Side-chain replacements in a nanobody against a DUF2147 protein

The target is a DUF2147 domain-containing protein from Rhodosalinus halophilus.

Target sequence: MTSPSPLSSFAAMGLIAAQAVPAGAEPVLGTWRTGPDSKDQYAHVVVERCAQDICGTIARAFDAQGREIHTPNVGERVFWGLEPAGGNRYEGRAYVPAHDRTYDGELVLEGDRLTVRGCLGPVCRSQKWRRVR

Starting nanobody, numbered sequentially rather than by an antibody scheme: QVQLAESGGGLVQPGGSLRLSCSASGGTVPFKSMGWYRQAPGKQRELVASISSGVRVITNYADSVKGRFTISRDNVEKRVYLEMNNLKPEDTAVYYCNALTRDDEYWGQGTQVTVSS

In silico complex, binder last:
């Protein structure tokens, strides 16, 4: 006749795949809209990891009416060597295509706003960028 | 003097395909970017697709053509191509090749694309 089985101890816990929490999420990463240039044109800069640090590249450009335009600046790397510098700050190198010049750069992140600063000696200039989702 | 010449335009039925080509002649300065604009009658000229030659090759497409059009580039031969698939009547326009150096901008004379049953 049937014997009772002693196998009644299985925990019936369903395997719930743990959602991996992204370790070391880097809040500066993403797409940023620049402030306007002298022609009221602006760009989208993609900030992403590159090797051991963080880089930014112009991905799209727009005229004052928000129409996408063809410019020689798309594809240009405007930031590289970016590293966290304590708190919400990043430091690295910045290239400004309109000046054809590289500066020491600083980024200060505040939520969906990014203050982008370049310095030549004691004189600094800055621009505010907004996150594009 | 740099000159751009487009080819590959024509009449095609909806759902058909065309491949536009643009070749550059003259000049010795490398182009930083090449692309295609189009202009339909009564509409503003719009950027269709572009491809850069910078540190990262970046392609951009108008939303209306994404997934149907593909831009590609032969930097050695100074050519740019636009593969157009699943063509729609709304794609009917004159297509212009556009090429940029750091300081200068060049345009072709245009090629007509007509999508009609």
């Amino acid at each position: 006749m049937t014997s009772p089985s002693p196998l009644s101890s299985f925990a019936a816990m369903g395997l719930i795949a743990a959602q991996a929490v992204p370790a070391g999420a880097e809040p500066v990463l993403g797409t940023w809209r620049t402030g306007p240039d002298s022609k009221d044109q602006y760009a989208h800069v993609v900030v992403e990891r590159c090797a051991q640090d963080i880089c930014g590249t112009i991905a799209r450009a727009f005229d004052a009416q928000g129409r996408e335009i063809h410019t020689p600046n798309v594809g240009e790397r405007v930031f590289w060597g970016l590293e966290p510098a304590g708190g919400n700050r990043y430091e690295g190198r910045a290239y400004v295509p309109a000046h054809d010049r590289t500066y020491d750069g600083e980024l200060v992140l505040e939520g969906d706003r990014l203050t982008v600063r370049g310095c030549l000696g004691p004189v600094c200039r800055s621009q505010k960028w907004r996150r594009v989702r | 003097q740099v000159q751009l010449a487009e080819s590959g335009g024509g009449l095609v039925q909806p759902g058909g395909s065309l491949r536009l080509s643009c070749s550059a002649s003259g000049g010795t300065v490398p182009f930083k970017s090449m692309g295609w604009y189009r202009q339909a009658p009564g509409k503003q000229r719009e950027l269709v697709a572009s491809i850069s030659s910078g540190v990262r090759v970046i392609t951009n497409y108008a939303d209306s053509v994404k997934g149907r059009f593909t831009i590609s580039r032969d930097n050695v031969e100074k050519r740019v191509y636009l593969e157009m698939n699943n063509l729609k009547p709304e794609d009917t326009a004159v297509y212009y090749c556009n090429a940029l150096t750091r300081d200068d901008e060049y345009w072709g004379q245009g090629t007509q694309v007509t999508v009609s049953s």

None of these binders has been made or assayed; all structures and effects on binding are predictions.

Round 1. What happens when the binder takes G35P and S52R together? G35 in CDR1 only grazes target H70, and S52 in CDR2 lightly brushes target V74 and G75.

Result: The predicted effect is strongly negative, and no reliable bound arrangement emerges. Proline may distort the backbone, or arginine may be too bulky, but the pair cannot separate these possibilities. The starting sequence remains the working design.

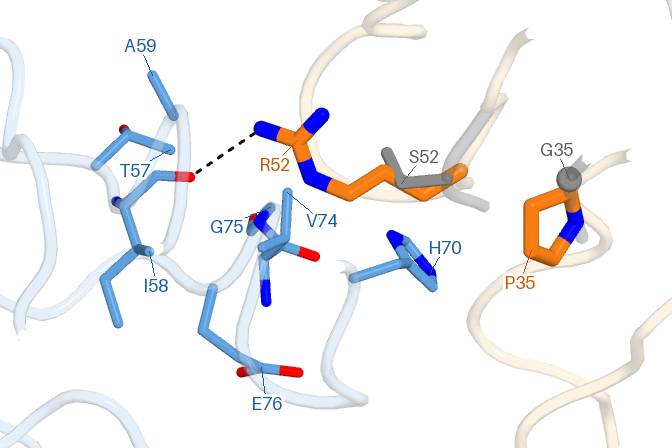
G35P and S52R near target H70, V74 and G75, with old side chains in gray, new ones in orange and target residues in blue. Each close-up shows one of several predicted models, with close polar atoms joined by dashes; the description keeps to bonds found in a majority of the models.

Round 2. How does G35Y fare alone? It puts an aromatic ring where the binder's glycine makes only marginal contact with target H70.

Result: A large predicted loss follows, and the binder cannot be placed with confidence. Both replacements tried here add bulk, suggesting that glycine leaves needed room beside the histidine.

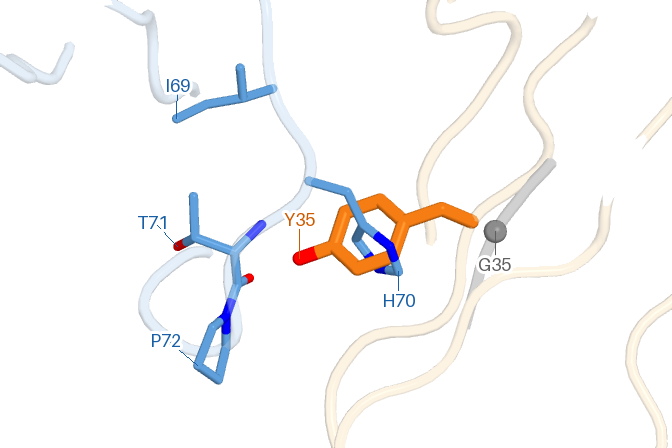
G35Y laid onto the earlier design's pose, beside target I69, H70, T71 and P72.

Round 3. What do S50K and L100M do? Binder S50 in CDR2 rests against target H70, while L100 in CDR3 lies along target H70, T71 and P72.

Result: The variant is far inferior by the score and has no dependable pose. A long, charged lysine may crowd the histidine, though trading branched leucine for flexible methionine could also contribute.

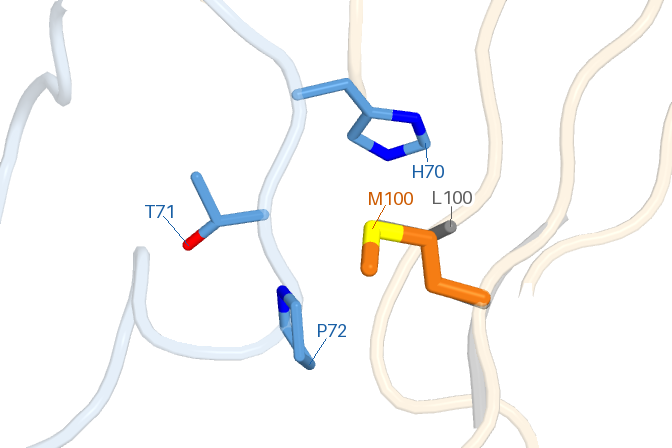
L100M laid onto the earlier design's pose, with target H70, T71 and P72.

Round 4. What does one extra methyl group do in S33T? Binder S33 in CDR1 both touches target H70 and hydrogen-bonds to it.

Result: The predicted loss is large, and the binding geometry becomes uncertain. Threonine keeps a hydroxyl, so its branch probably either clashes or turns that hydroxyl away from the histidine.

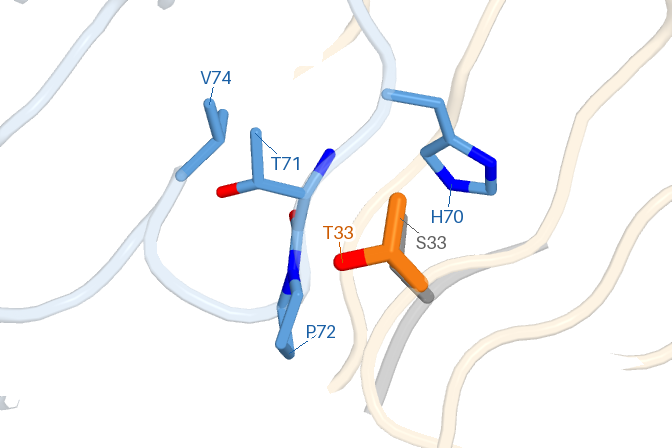
S33T superimposed on the earlier design's pose, near target H70, T71, P72 and V74.

Round 5. What follows from K32N with S50G? Binder K32 leans on target P72 and forms a salt bridge with target E76; binder S50 contacts target H70.

Result: The predicted effect is sharply negative, with no trustworthy complex to inspect. Neutral asparagine cannot form a salt bridge, and glycine removes a side chain next to the histidine. Either could be responsible.

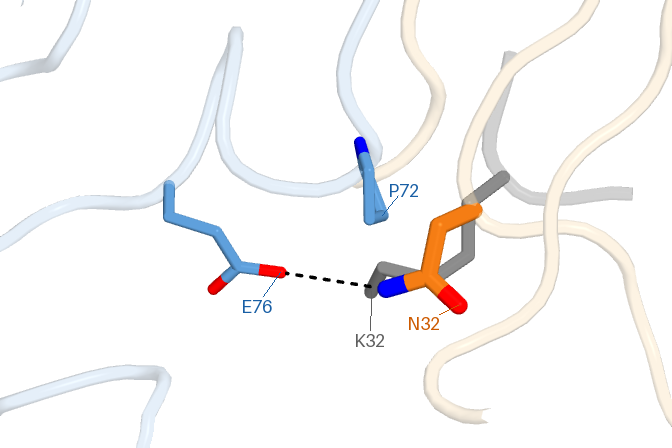
K32N with target P72 and E76.

Round 6. How do the conservative replacements K32R and L100V compare with the working design? Binder K32 pairs with target E76 and shares target P72 with binder L100, which also covers target H70 and T71.

Result: They are far inferior by the score, and the pose is unresolved. Arginine keeps the charge and valine stays hydrophobic, so shape or reach seems to matter at one or both positions.

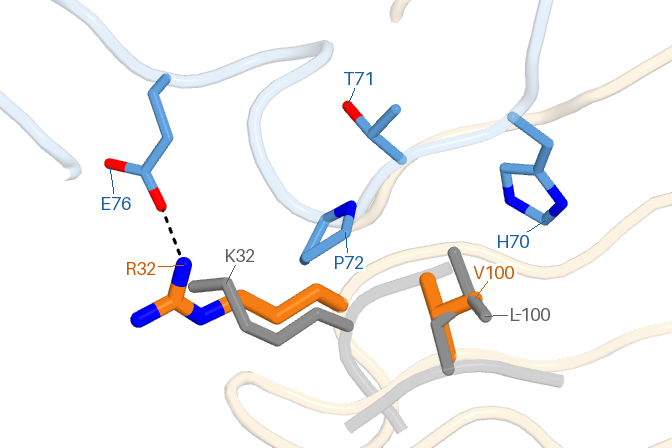
K32R and L100V near target H70, T71, P72 and E76.

Round 7. What is the effect of I58F plus L100E? The binder's I58 in CDR2 sits against target A59, V74 and G75, and its L100 against target H70 through P72.

Result: This is a large predicted loss, without a reliable placement. Glutamate may bury a charge where leucine offers nonpolar packing, and phenylalanine may not fit the isoleucine's space. Their separate effects are unknown.

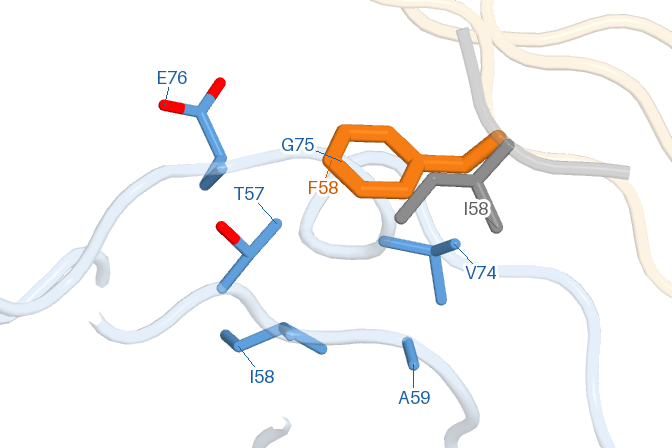
I58F laid onto the earlier design's pose, near target A59, V74 and G75.

Round 8. What does G54S do? This glycine in the binder's CDR2 has no consistent contact with the target.

Result: The predicted effect is positive, and G54S enters the working design. The serine rests against target G75, while binder R102 loses its salt bridge to target D100. A small side chain plausibly fills spare room against the glycine's accessible backbone.

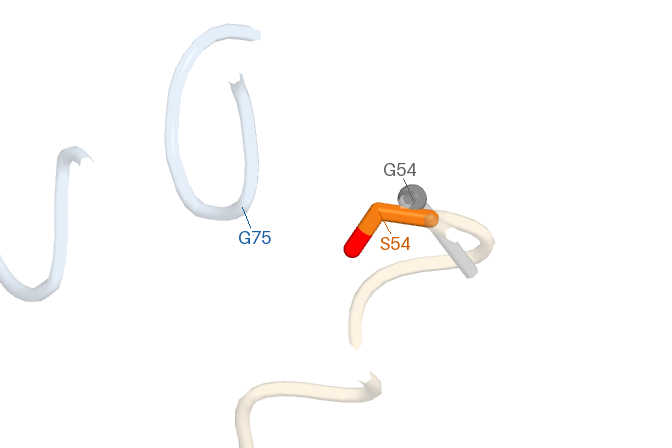
G54S beside target G75.

Round 9. How does the working design respond to S50T and N98R? Binder S50 touches target H70, and N98 in CDR3 hydrogen-bonds to the same histidine.

Result: A large predicted loss comes with no convincing bound pose. Both replacements enlarge a neighbor of the histidine, so crowding is a reasonable inference, although neither is tested alone.

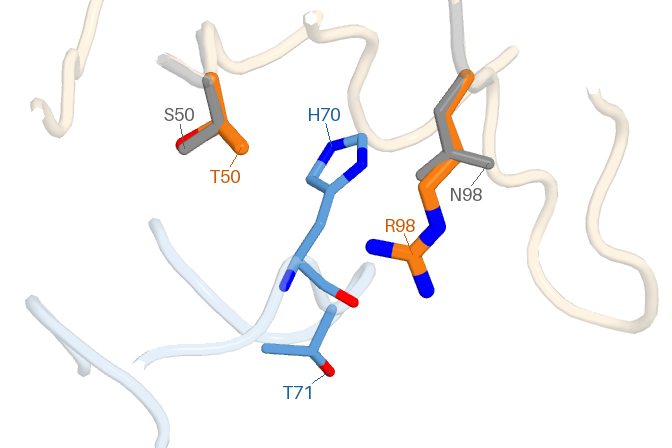
S50T and N98R overlaid on the earlier design's pose, with target H70 and T71.

Round 10. What comes of M34Q with R56K? Binder M34 in CDR1 scarcely reaches target H70, and R56 in CDR2 forms a salt bridge with target E48.

Result: The pair is superior by the score, and both replacements are kept. Binder Q34 makes a backbone hydrogen bond to target H70, K56 preserves the bridge to target E48, and R102 regains its bridge to target D100. Since the new bond uses backbone, a subtle shift in fit may be involved, but neither replacement can claim the gain alone.

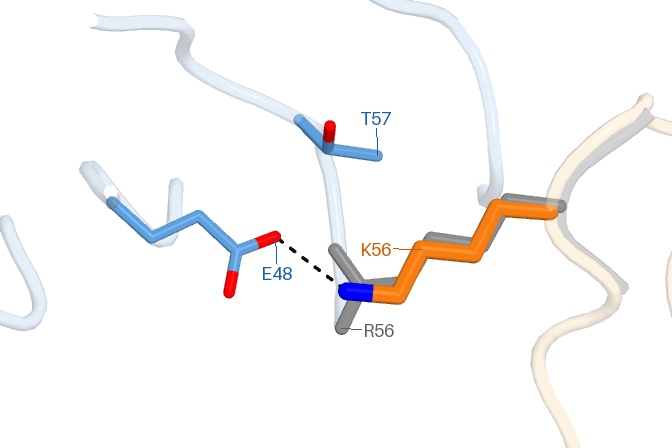
R56K near target E48 and T57.

Round 11. What does S33L change? The binder's serine, which contacts and hydrogen-bonds to target H70, gives way to a larger, nonpolar side chain.

Result: The predicted effect is strongly negative. Leucine touches target H70, T71 and V74 but cannot supply the hydrogen bond. Binder K56 and I58 gain packing against target E48 and A59, respectively, yet Q34 and Y37 lose their hydrogen bonds to target H70, and L47 leaves target I69. The extra bulk probably unseats the histidine and its neighbors.

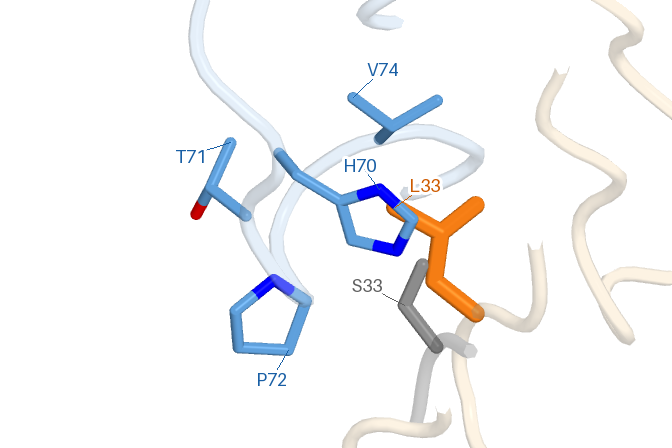
S33L with target H70, T71, P72 and V74.

Round 12. How do the CDR3 replacements N98Q and R102V fare? Binder N98 hydrogen-bonds to target H70, and binder R102 forms a salt bridge with target D100.

Result: The variant is far inferior by the score, and its placement is uncertain. Glutamine may overshoot the histidine, while valine removes the charge. Round 8 tolerates losing that bridge, which casts some suspicion on N98Q without proving it responsible.

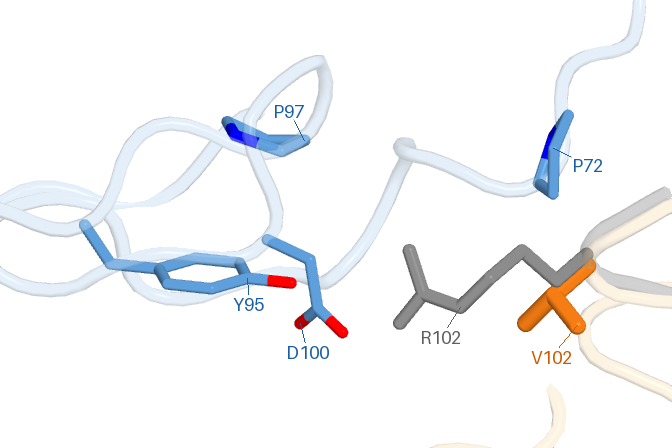
R102V laid onto the earlier design's pose, near target P72, Y95, P97 and D100.

Round 13. What happens with S33W? An indole ring replaces the hydroxyl through which the binder's serine bonds to target H70.

Result: The predicted loss is large, and no credible pose remains. Tryptophan is probably much too big for a site that does not accommodate even threonine.

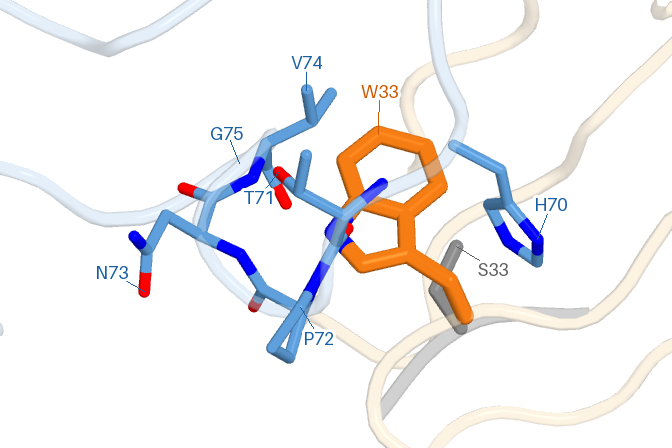
S33W superimposed on the earlier design's pose, alongside target H70 through G75.

Round 14. What about S33N? Here the binder's serine, packed against and hydrogen-bonded to target H70, becomes a polar amide.

Result: The predicted effect is strongly negative. Asparagine contacts target H70 and T71 and hydrogen-bonds to the backbone of target T71, P72 and V74, but no longer bonds to H70. Binder I58 gains contact with target A59, and binder R102 loses its bridge to target D100. Apparently the new bonds cannot substitute for serine's particular fit to the histidine.

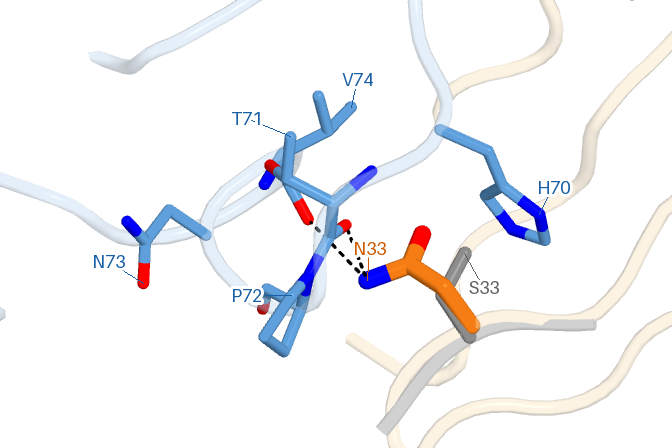
S33N alongside target H70 through V74.

Round 15. What do P30D and E105D do together? Neither binder P30 in CDR1 nor E105 in CDR3 makes a persistent contact with the target.

Result: There is a predicted gain, and both join the working design. Neither aspartate steadily touches the target. Binder Q34 and Y37 lose their hydrogen bonds to target H70, and R102 loses its bridge to target D100. The contacts do not explain this gain.

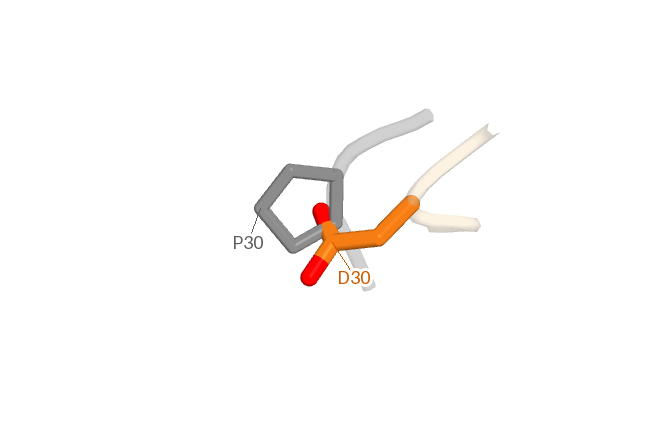
P30D, with no target residue close enough to be drawn.

The best design overall carries P30D, M34Q, G54S, R56K and E105D. It is far superior to the start by the score, and its interface is predicted with confidence.

Final sequence: QVQLAESGGGLVQPGGSLRLSCSASGGTVDFKSQGWYRQAPGKQRELVASISSSVKVITNYADSVKGRFTISRDNVEKRVYLEMNNLKPEDTAVYYCNALTRDDDYWGQGTQVTVSS

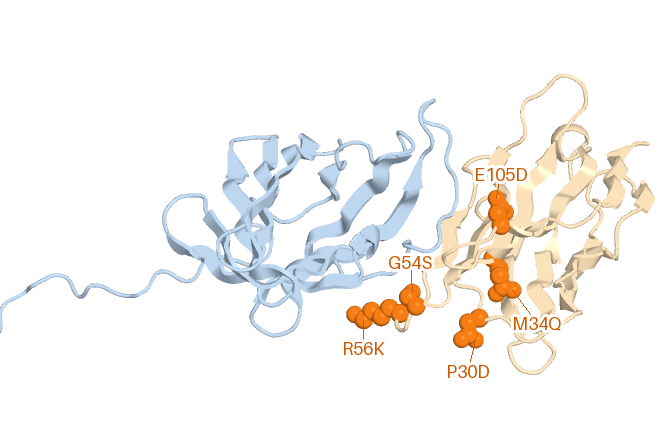
The whole final complex, with the target in pale blue, the binder in pale orange and side chains that differ from the start as orange spheres.

The predictions favor a binder that fits closely around target H70. Binder S33 and N98 supply hydrogen bonds from short polar side chains, Y37 and S50 pack against the histidine, and G35 appears to leave it room. Nonpolar binder residues cover the surrounding loop: L47 lies on target E68 through H70, L100 on target H70 through P72, and I58 on target V74 and G75.

Around that center, the favored design keeps a positive K32 against target P72 and E76, with hydrogen bonds from framework Q44 to target R67 and from N60 to the backbone of target A59. Small serines at binder positions 52 and 54 meet target V74 and G75, and G54S is the only predicted gain traceable to a single replacement. The salt bridge from binder R102 appears dispensable.

Above all, the predictions argue against enlarging binder S33 or putting bulk at G35. They also suggest caution at binder positions 32, 50, 52, 58, 98 and 100, although that evidence comes only from paired replacements. They favor preserving the side chains that hold target H70 and making modest changes around them.